A methionine lies just ahead of the Gly-Gly tail of this MoaD/ThiS family protein from a Deltaproteobacteria bacterium. That tail, together with neighboring loops, strands and a short helix, formed the site for the nanobody followed here. All structures and binding effects below were computed, and none was measured.

Target sequence: MKICVKVKVFSQAIPDQVELELEEGSSIETLHSRLKERLSQEGTTPKLNFLANTGSLIILLNGMSIYSLSGWETIVREGDEVSFLPMVAGG

Starting nanobody: QVQLQESGGGLVQPGGSLRLSCAASGLTSGTNIMSWYRQAPGKERELVATTFLRDPYTQYADSVKGRFTISRDNAKNTVSLQMNSLKPEDTAVYYCNLMNVTDSLLESYWGQGTQVTVSS

The predicted pose of the binder on its target:
């Protein structure tokens, strides 16, 4: 069973939006891997570098930090929104 | 317009304590993430502690874990940093930061800073 999840990548202040199709029961970790795979096919190296540095990411599920949930093992569901933010504020 | 006001800095002896506060005004909708940074003379600004205004998540730099505690008062839109067991190497200007995240935009706001000096 497939689900559709909205993903926002805040490597810049205005996010890039991607919709991902995942298997039901997919985790944030699976979503992250699929996002990197999708973006590698598009040749978007700066976004890939941003996502690869996992220690510098804040990840939100519907506006909540995944570390207030189950971390990387947090399960996503149909219609969820996942945002990847920089941990270090710019500017 | 979001505005941040830090307070609570000062001079303290090694082993002492200080409590910093950052009051936020003009907050908008979205996810608000508040952090404390510090910058010592000649050094890069570094992250000290992070929390969310509506989420219990917290994170600390390794150098301050066990000594510093970030906390929130959501009724006043204020975060505080309790700094215990202070060391000379904690001497820095401490800045409050707010990251506001909406569907379409991430914005970052900084306070003016408050000086913390740990010296005999």
């Amino acid at each position: 069973m497939k689900i559709c999840v909205k993903v926002k990548v805040f490597s810049q202040a205005i996010p890039d939006q991607v919709e991902l199709e995942l298997e039901e029961g997919s985790s944030i970790e699976t979503l992250h891997s699929r996002l990197k795979e999708r973006l590698s096919q598009e040749g978007t190296t700066p976004k890939l570098n941003f996502l690869a540095n996992t220690g510098s990411l804040i990840i939100l599920l519907n506006g909540m930090s995944i570390y207030s949930l189950s971390g990387w093992e947090t399960i996503v569901r149909e219609g969820d929104e996942v945002s990847f933010l920089p941990m270090v504020a710019g500017g | 317009q979001v505005q941040l006001q830090e307070s609570g800095g000062g001079l303290v002896q090694p082993g002492g304590s200080l409590r910093l506060s950052c009051a936020a005004s003009g907050l908008t909708s979205g996810t608000n993430i508040m952090s404390w940074y510090r910058q010592a003379p000649g050094k890069e600004r570094e992250l000290v502690a992070t929390t969310f205004l509506r989420d219990p998540y917290t994170q600390y730099a390794d150098s301050v874990k066990g000594r510093f505690t970030i906390s929130r008062d959501n009724a006043k839109n204020t975060v505080s940093l309790q700094m215990n067991s202070l060391k000379p190497e904690d001497t820095a200007v401490y800045y409050c930061n707010l990251m506001n995240v909406t569907d379409s935009l991430l914005e970052s706001y900084w306070g003016q800073g408050t000086q913390v000096t740990v010296s005999s």

Residues are numbered sequentially along each chain, without an antibody numbering scheme. In the starting model, the nanobody's CDR1 and CDR2 met the target's Ile58, Leu60 and the stretch from Gly63 to Ser68. CDR3 reached Lys8, Phe10, Ala13 and the tail, while framework residues touched the target's Met87 and Ala89. In each round, a script made one substitution in the incumbent, the best design so far.

## Round 1: Ser104

With p.Ser104Arg in CDR3, predicted affinity stayed about level. Serine had only grazed the target's Lys8, Ala13, Ile14 and Pro15, and arginine brushed the last three without finding a partner for its charge. The starting design remained the incumbent.

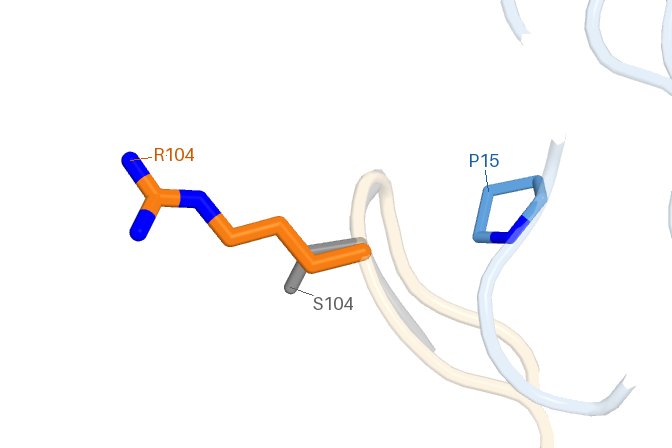
The p.Ser104Arg substitution near target Pro15, with the old side chain in gray, the new one in orange and the target in blue. Only one of the repeated predictions is pictured each time, with dashes for its possible hydrogen bonds; the text counts only contacts that most of the models share.

## Round 2: Pro56

The CDR2 substitution p.Pro56Gln was computed to be neutral and was not kept. Proline and glutamine both made only glancing contact with the target's Ser68, suggesting that this position needed neither a rigid ring nor an amide.

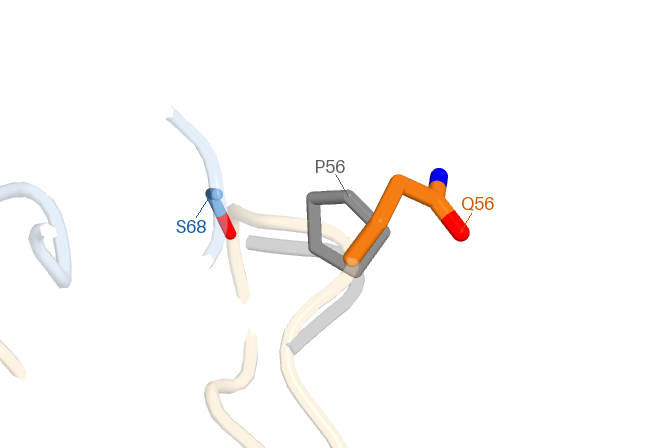
Position 56 with p.Pro56Gln, beside target Ser68.

## Round 3: Met99

Predicted affinity rose with p.Met99Arg in CDR3. Methionine had rested against the target's Ala89. Arginine preserved that contact and added hydrogen bonds to the backbone of Pro86 and Met87. Its guanidinium group is a good donor for backbone carbonyls, which probably explains the gain.

The nanobody's Tyr37 and Trp110 also settled against Ala89, while Ile33, Leu47 and Leu106 lost their packing with the target's Ile58, Met87 and Pro86, respectively. This design became the incumbent.

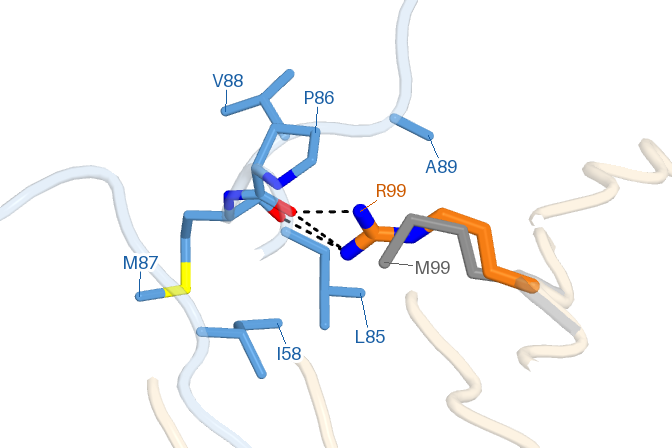
The p.Met99Arg substitution alongside target Ile58 and Leu85 through Ala89.

## Round 4: Arg99

Next came p.Arg99Leu, and predicted affinity fell sharply. Leucine gave up arginine's backbone hydrogen bonds and its contact with the target's Ala89, merely skimming Ile58 and Pro86. The nanobody's Trp110 also left Ala89. The packing lost in round 3 returned, but apparently could not make up for a shorter side chain with no donors. Arg99 stayed.

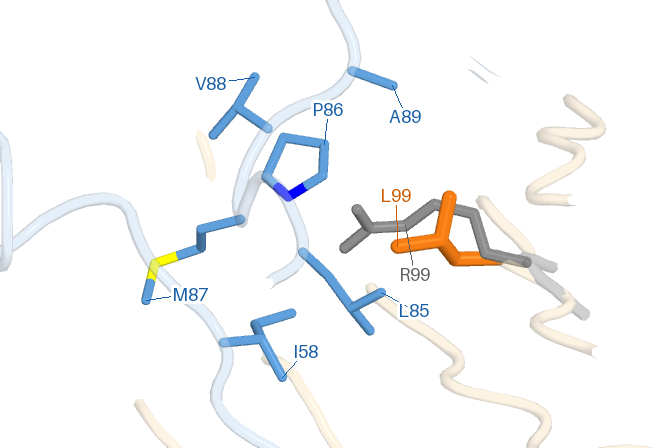
Target Ile58 and Leu85 through Ala89 around p.Arg99Leu.

## Round 5: Thr58

In CDR2, p.Thr58Glu left the design about as likely to bind, by the model. Neither threonine nor glutamate held a steady contact with the target. The nanobody's Ile33 regained its packing against the target's Ile58, but the incumbent stood.

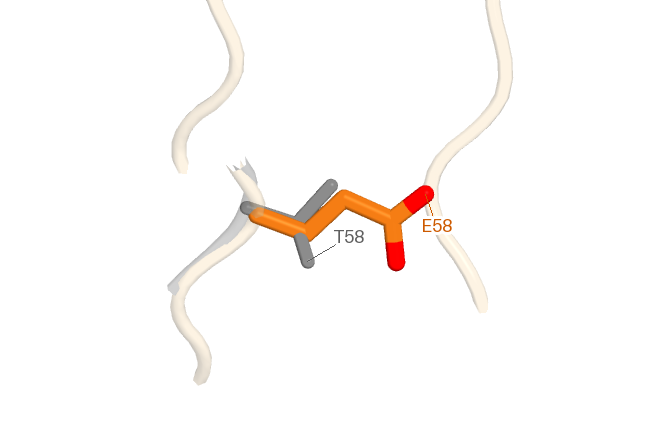
The p.Thr58Glu substitution, with no target residue close enough to draw.

## Round 6: Asp55

The substitution p.Asp55Gln, also in CDR2, was computed to be favorable. Aspartate had hydrogen-bonded to the target's Ser68 and the backbone of Ser65. Glutamine let go of Ser68, kept the Ser65 bond, reached the backbone of Gly63 and lay against Met64. Being longer, and able to donate as well as accept hydrogen bonds, it plausibly suited this loop better. Gln55 joined Arg99 in the incumbent.

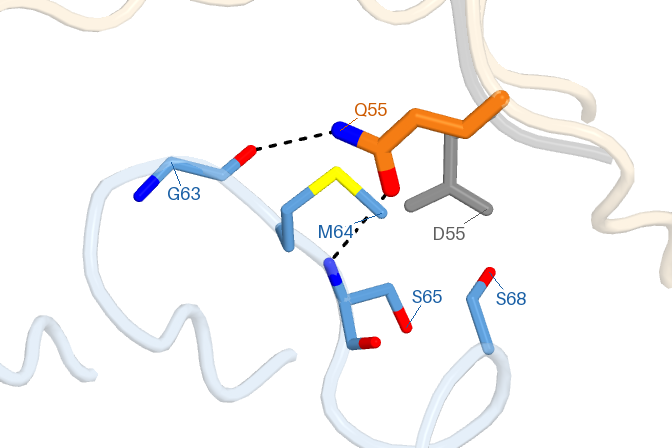
The p.Asp55Gln substitution with target Gly63, Met64, Ser65 and Ser68.

## Round 7: Ser104

Predicted affinity hardly moved with p.Ser104Thr. Serine lightly touched the target's Lys8, Phe10 and Ala13 through Pro15, and threonine skimmed only the latter stretch. The extra methyl group made no firm contact, and serine was retained.

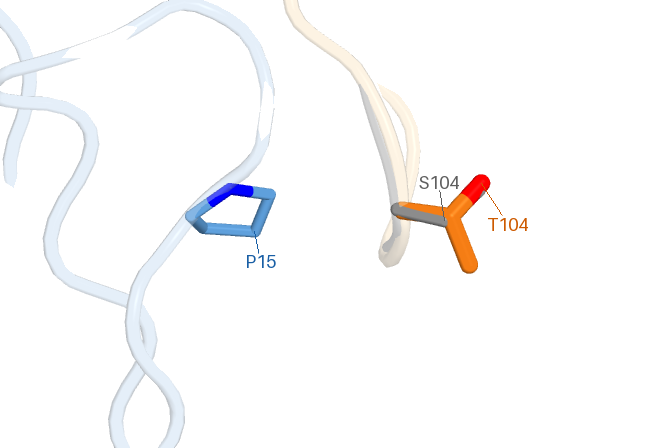
Target Pro15 next to p.Ser104Thr.

## Round 8: Arg99

The reversion p.Arg99Met made the design less likely to bind, by the model. Methionine packed against the target's Pro86 and Ala89 but could not replace arginine's hydrogen bonds. The nanobody's Val101 also lost touch with the target's Leu60.

Gains elsewhere, including a salt bridge from the nanobody's Asp103 to the target's Lys8, were not enough. Arginine had now been preferred with either residue at position 55, and it remained.

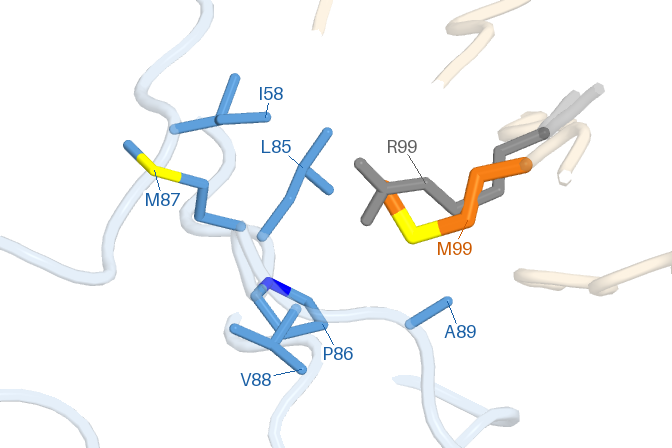
The p.Arg99Met substitution facing target Ile58 and Leu85 through Ala89.

## Round 9: Pro56

Trimming the CDR2 proline with p.Pro56Ala was expected neither to help nor to hurt. Alanine grazed the target's Ser68 just as proline had, again implying that this side chain contributed little. The incumbent was unchanged.

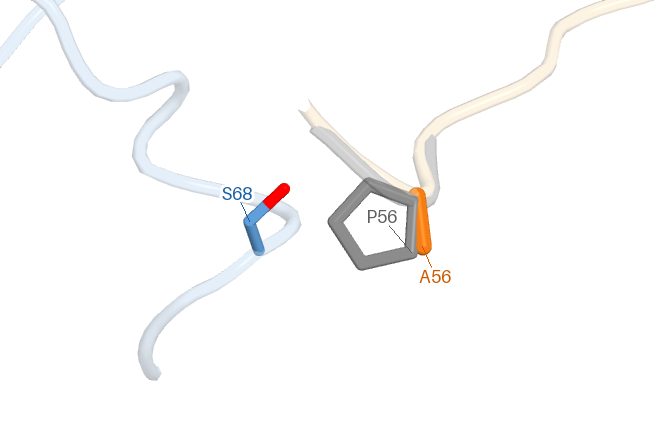
Target Ser68 beside p.Pro56Ala.

## Round 10: Leu106

For p.Leu106Ser in CDR3, predicted affinity held roughly steady. Leucine had packed against the target's Phe10 and Ala13, with a backbone-to-backbone hydrogen bond to Ala13. Serine kept that bond and the Phe10 contact, though its packing on Ala13 disappeared, as did that of the nanobody's Val101 on the target's Leu60. A main-chain bond needs no particular side chain, which may explain the tolerance. Leucine stayed.

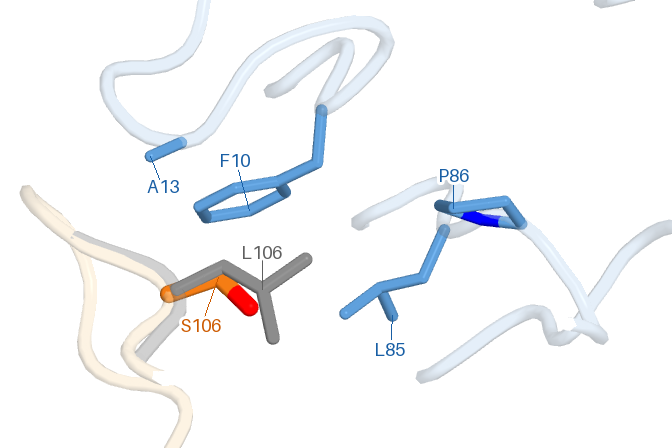
The p.Leu106Ser substitution among target Phe10, Ala13, Leu85 and Pro86.

## Round 11: Phe52

The CDR2 substitution p.Phe52Asn was computed to be strongly unfavorable. Phenylalanine had lain across the target's Leu60 and Ser65, whereas asparagine scarcely reached Gly63. A small polar amide probably left bare the surface that the ring had covered. New contacts from the nanobody's Pro56, Tyr57 and Asp103 did not compensate, and the substitution was dropped.

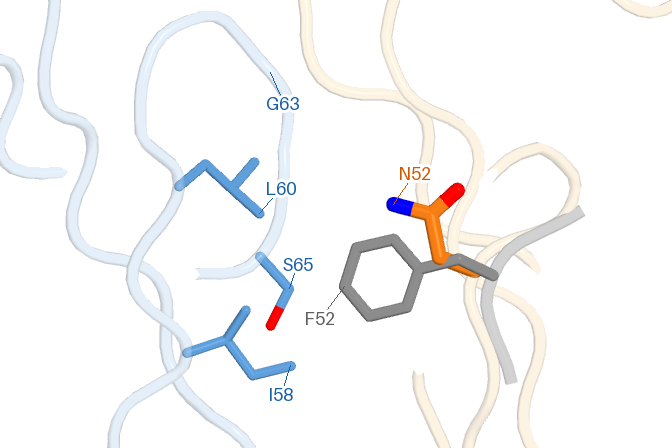
Target Ile58, Leu60, Gly63 and Ser65 around p.Phe52Asn.

## Round 12: Phe52

With p.Phe52Gln, predicted affinity decreased, though less steeply than with asparagine. Glutamine traded the ring's packing for a hydrogen bond to the backbone of the target's Gly63. Meanwhile the nanobody's Thr31 and Gln55 lost their own bonds to Gly63, and Gln55 lost its bond to Ser65. The new amide may have competed with its neighbors for the same loop. Phe52 was kept.

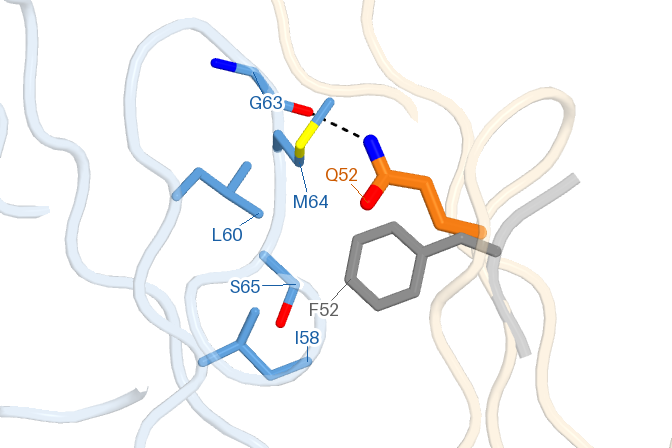
The p.Phe52Gln substitution with target Ile58, Leu60 and Gly63 through Ser65.

## Round 13: Arg99

The substitution p.Arg99Trp was expected to hurt considerably. Tryptophan leaned on the target's Pro86 and Val88 but reproduced neither arginine's hydrogen bonds nor its Ala89 contact. The nanobody's Val101, Leu106 and Trp110 each lost packing too. A rigid, bulky ring seemed a poor replacement for a flexible donor, so Arg99 remained.

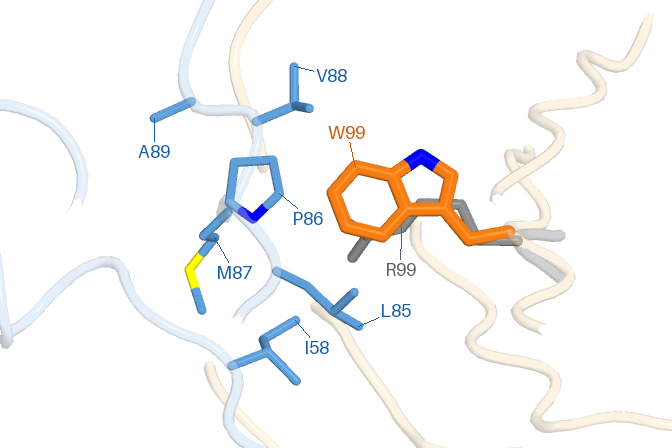
The p.Arg99Trp substitution against target Ile58 and Leu85 through Ala89.

## Round 14: Ser108

Late in CDR3, p.Ser108Leu produced no clear change in predicted affinity. Serine had been at the fringe of the target's Ala89 and Gly90. Leucine packed against Ala89, but the nanobody's Trp110 lost its contact there, so one hydrophobic contact may simply have replaced another. The incumbent carried on.

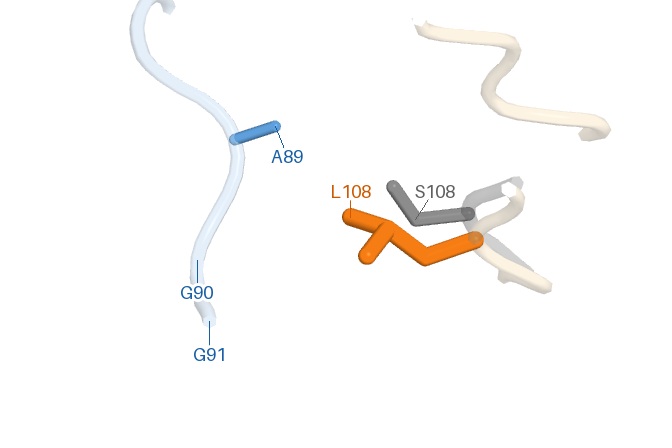
Target Ala89, Gly90 and Gly91 near p.Ser108Leu.

## Round 15: Ser104

The model rated p.Ser104Ala about as likely to bind as the incumbent, and it was set aside. Like serine, alanine only brushed the target's Ala13 through Pro15, so the hydroxyl appeared dispensable. Added packing between the nanobody's Phe52 and the target's Ile58 made no evident difference.

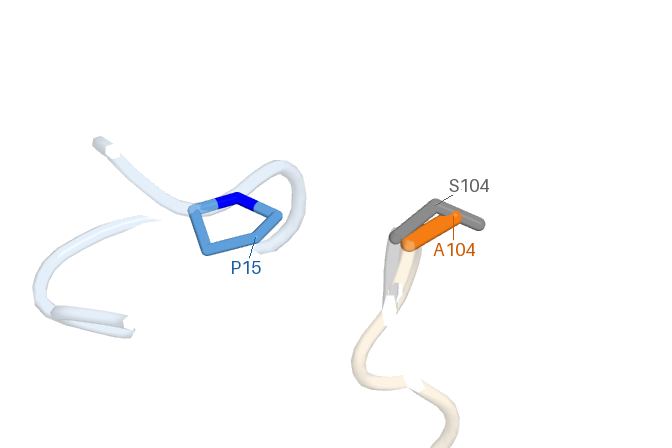
The p.Ser104Ala substitution near target Pro15.

## Round 16: Phe52

Predicted affinity was essentially unchanged by p.Phe52Tyr. Tyrosine still packed against the target's Ser65, although it lacked phenylalanine's contact with Leu60. Set beside the two amides, this suggested that an aromatic ring mattered more than the Leu60 contact itself. Phenylalanine stayed in place.

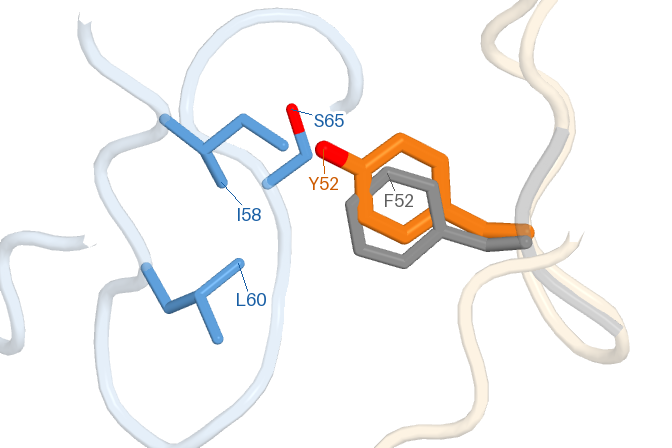
Target Ile58, Leu60 and Ser65 beside p.Phe52Tyr.

## Round 17: Leu106

Introducing a charge with p.Leu106Glu was computed to be roughly neutral. Like serine, glutamate preserved the contact with the target's Phe10 and the main-chain bond to Ala13, while losing leucine's packing on Ala13. The nanobody's Val101 again parted from the target's Leu60. Backbone placement seemed to count most here, and leucine was retained.

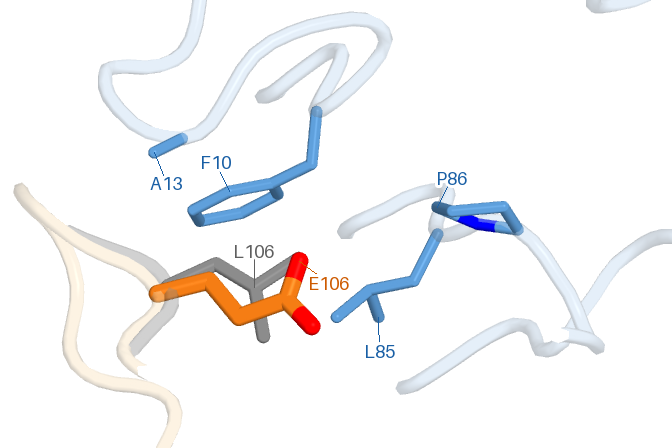
The p.Leu106Glu substitution with target Phe10, Ala13, Leu85 and Pro86.

## Round 18: Thr58

When p.Thr58Glu was tried on the incumbent carrying Gln55, predicted affinity increased. Threonine had no steady target contact, and glutamate only grazed the target's Tyr67. Nearby, the nanobody's Phe52 gained packing against the target's Ile58, and the backbone of Pro56 formed a hydrogen bond to Ser68.

The same substitution had been neutral alongside Asp55, so its benefit may have depended on Gln55, perhaps through a shift in CDR2. Glutamate's own contacts did not explain the gain. It was carried forward.

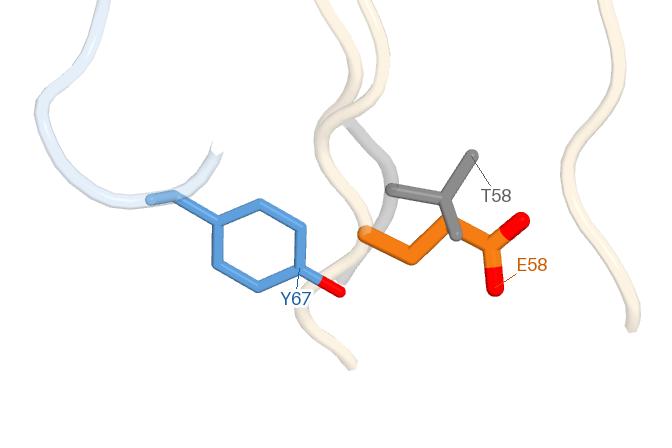
The p.Thr58Glu substitution beside target Tyr67.

## What the target wants

The best design overall was p.Asp55Gln + p.Thr58Glu + p.Met99Arg. It was far more likely to bind than the starting nanobody, by the model, and its interface was predicted with confidence.

Final nanobody: QVQLQESGGGLVQPGGSLRLSCAASGLTSGTNIMSWYRQAPGKERELVATTFLRQPYEQYADSVKGRFTISRDNAKNTVSLQMNSLKPEDTAVYYCNLRNVTDSLLESYWGQGTQVTVSS

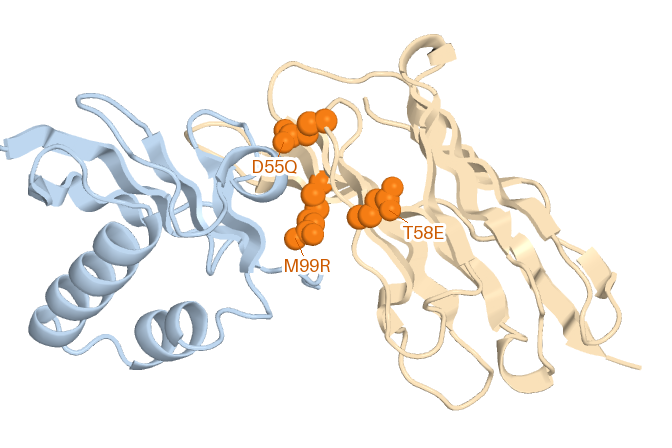
The final complex, with the target in pale blue, the nanobody in pale orange and the side chains that differ from the start as orange spheres.

The predictions favored side chains that hydrogen-bond to the target's exposed backbone. At nanobody position 99, that meant arginine reaching Pro86 and Met87. At position 55, it meant glutamine reaching Gly63 and Ser65. Position 52 called for an aromatic ring, either phenylalanine or tyrosine, over the surface around Ser65. Glutamate at position 58 was favored only with Gln55 present.

Around these, the nanobody's Thr31 and Ile33 covered the target's Leu60 and Ile58, Tyr57 met Tyr67, Tyr37 and Trp110 held the tail at Ala89, and Val101 lay against Phe10 and Leu85. The backbones of nanobody residues 103 and 106 bonded to the target's Lys8 and Ala13. Apart from 106, these supporting positions went untested.

Nanobody positions 56, 104, 106 and 108 tolerated every replacement tried, without a predicted gain. What the predictions argued against was a hydrophobic side chain at 99 or a polar amide at 52, even when other contacts appeared in exchange.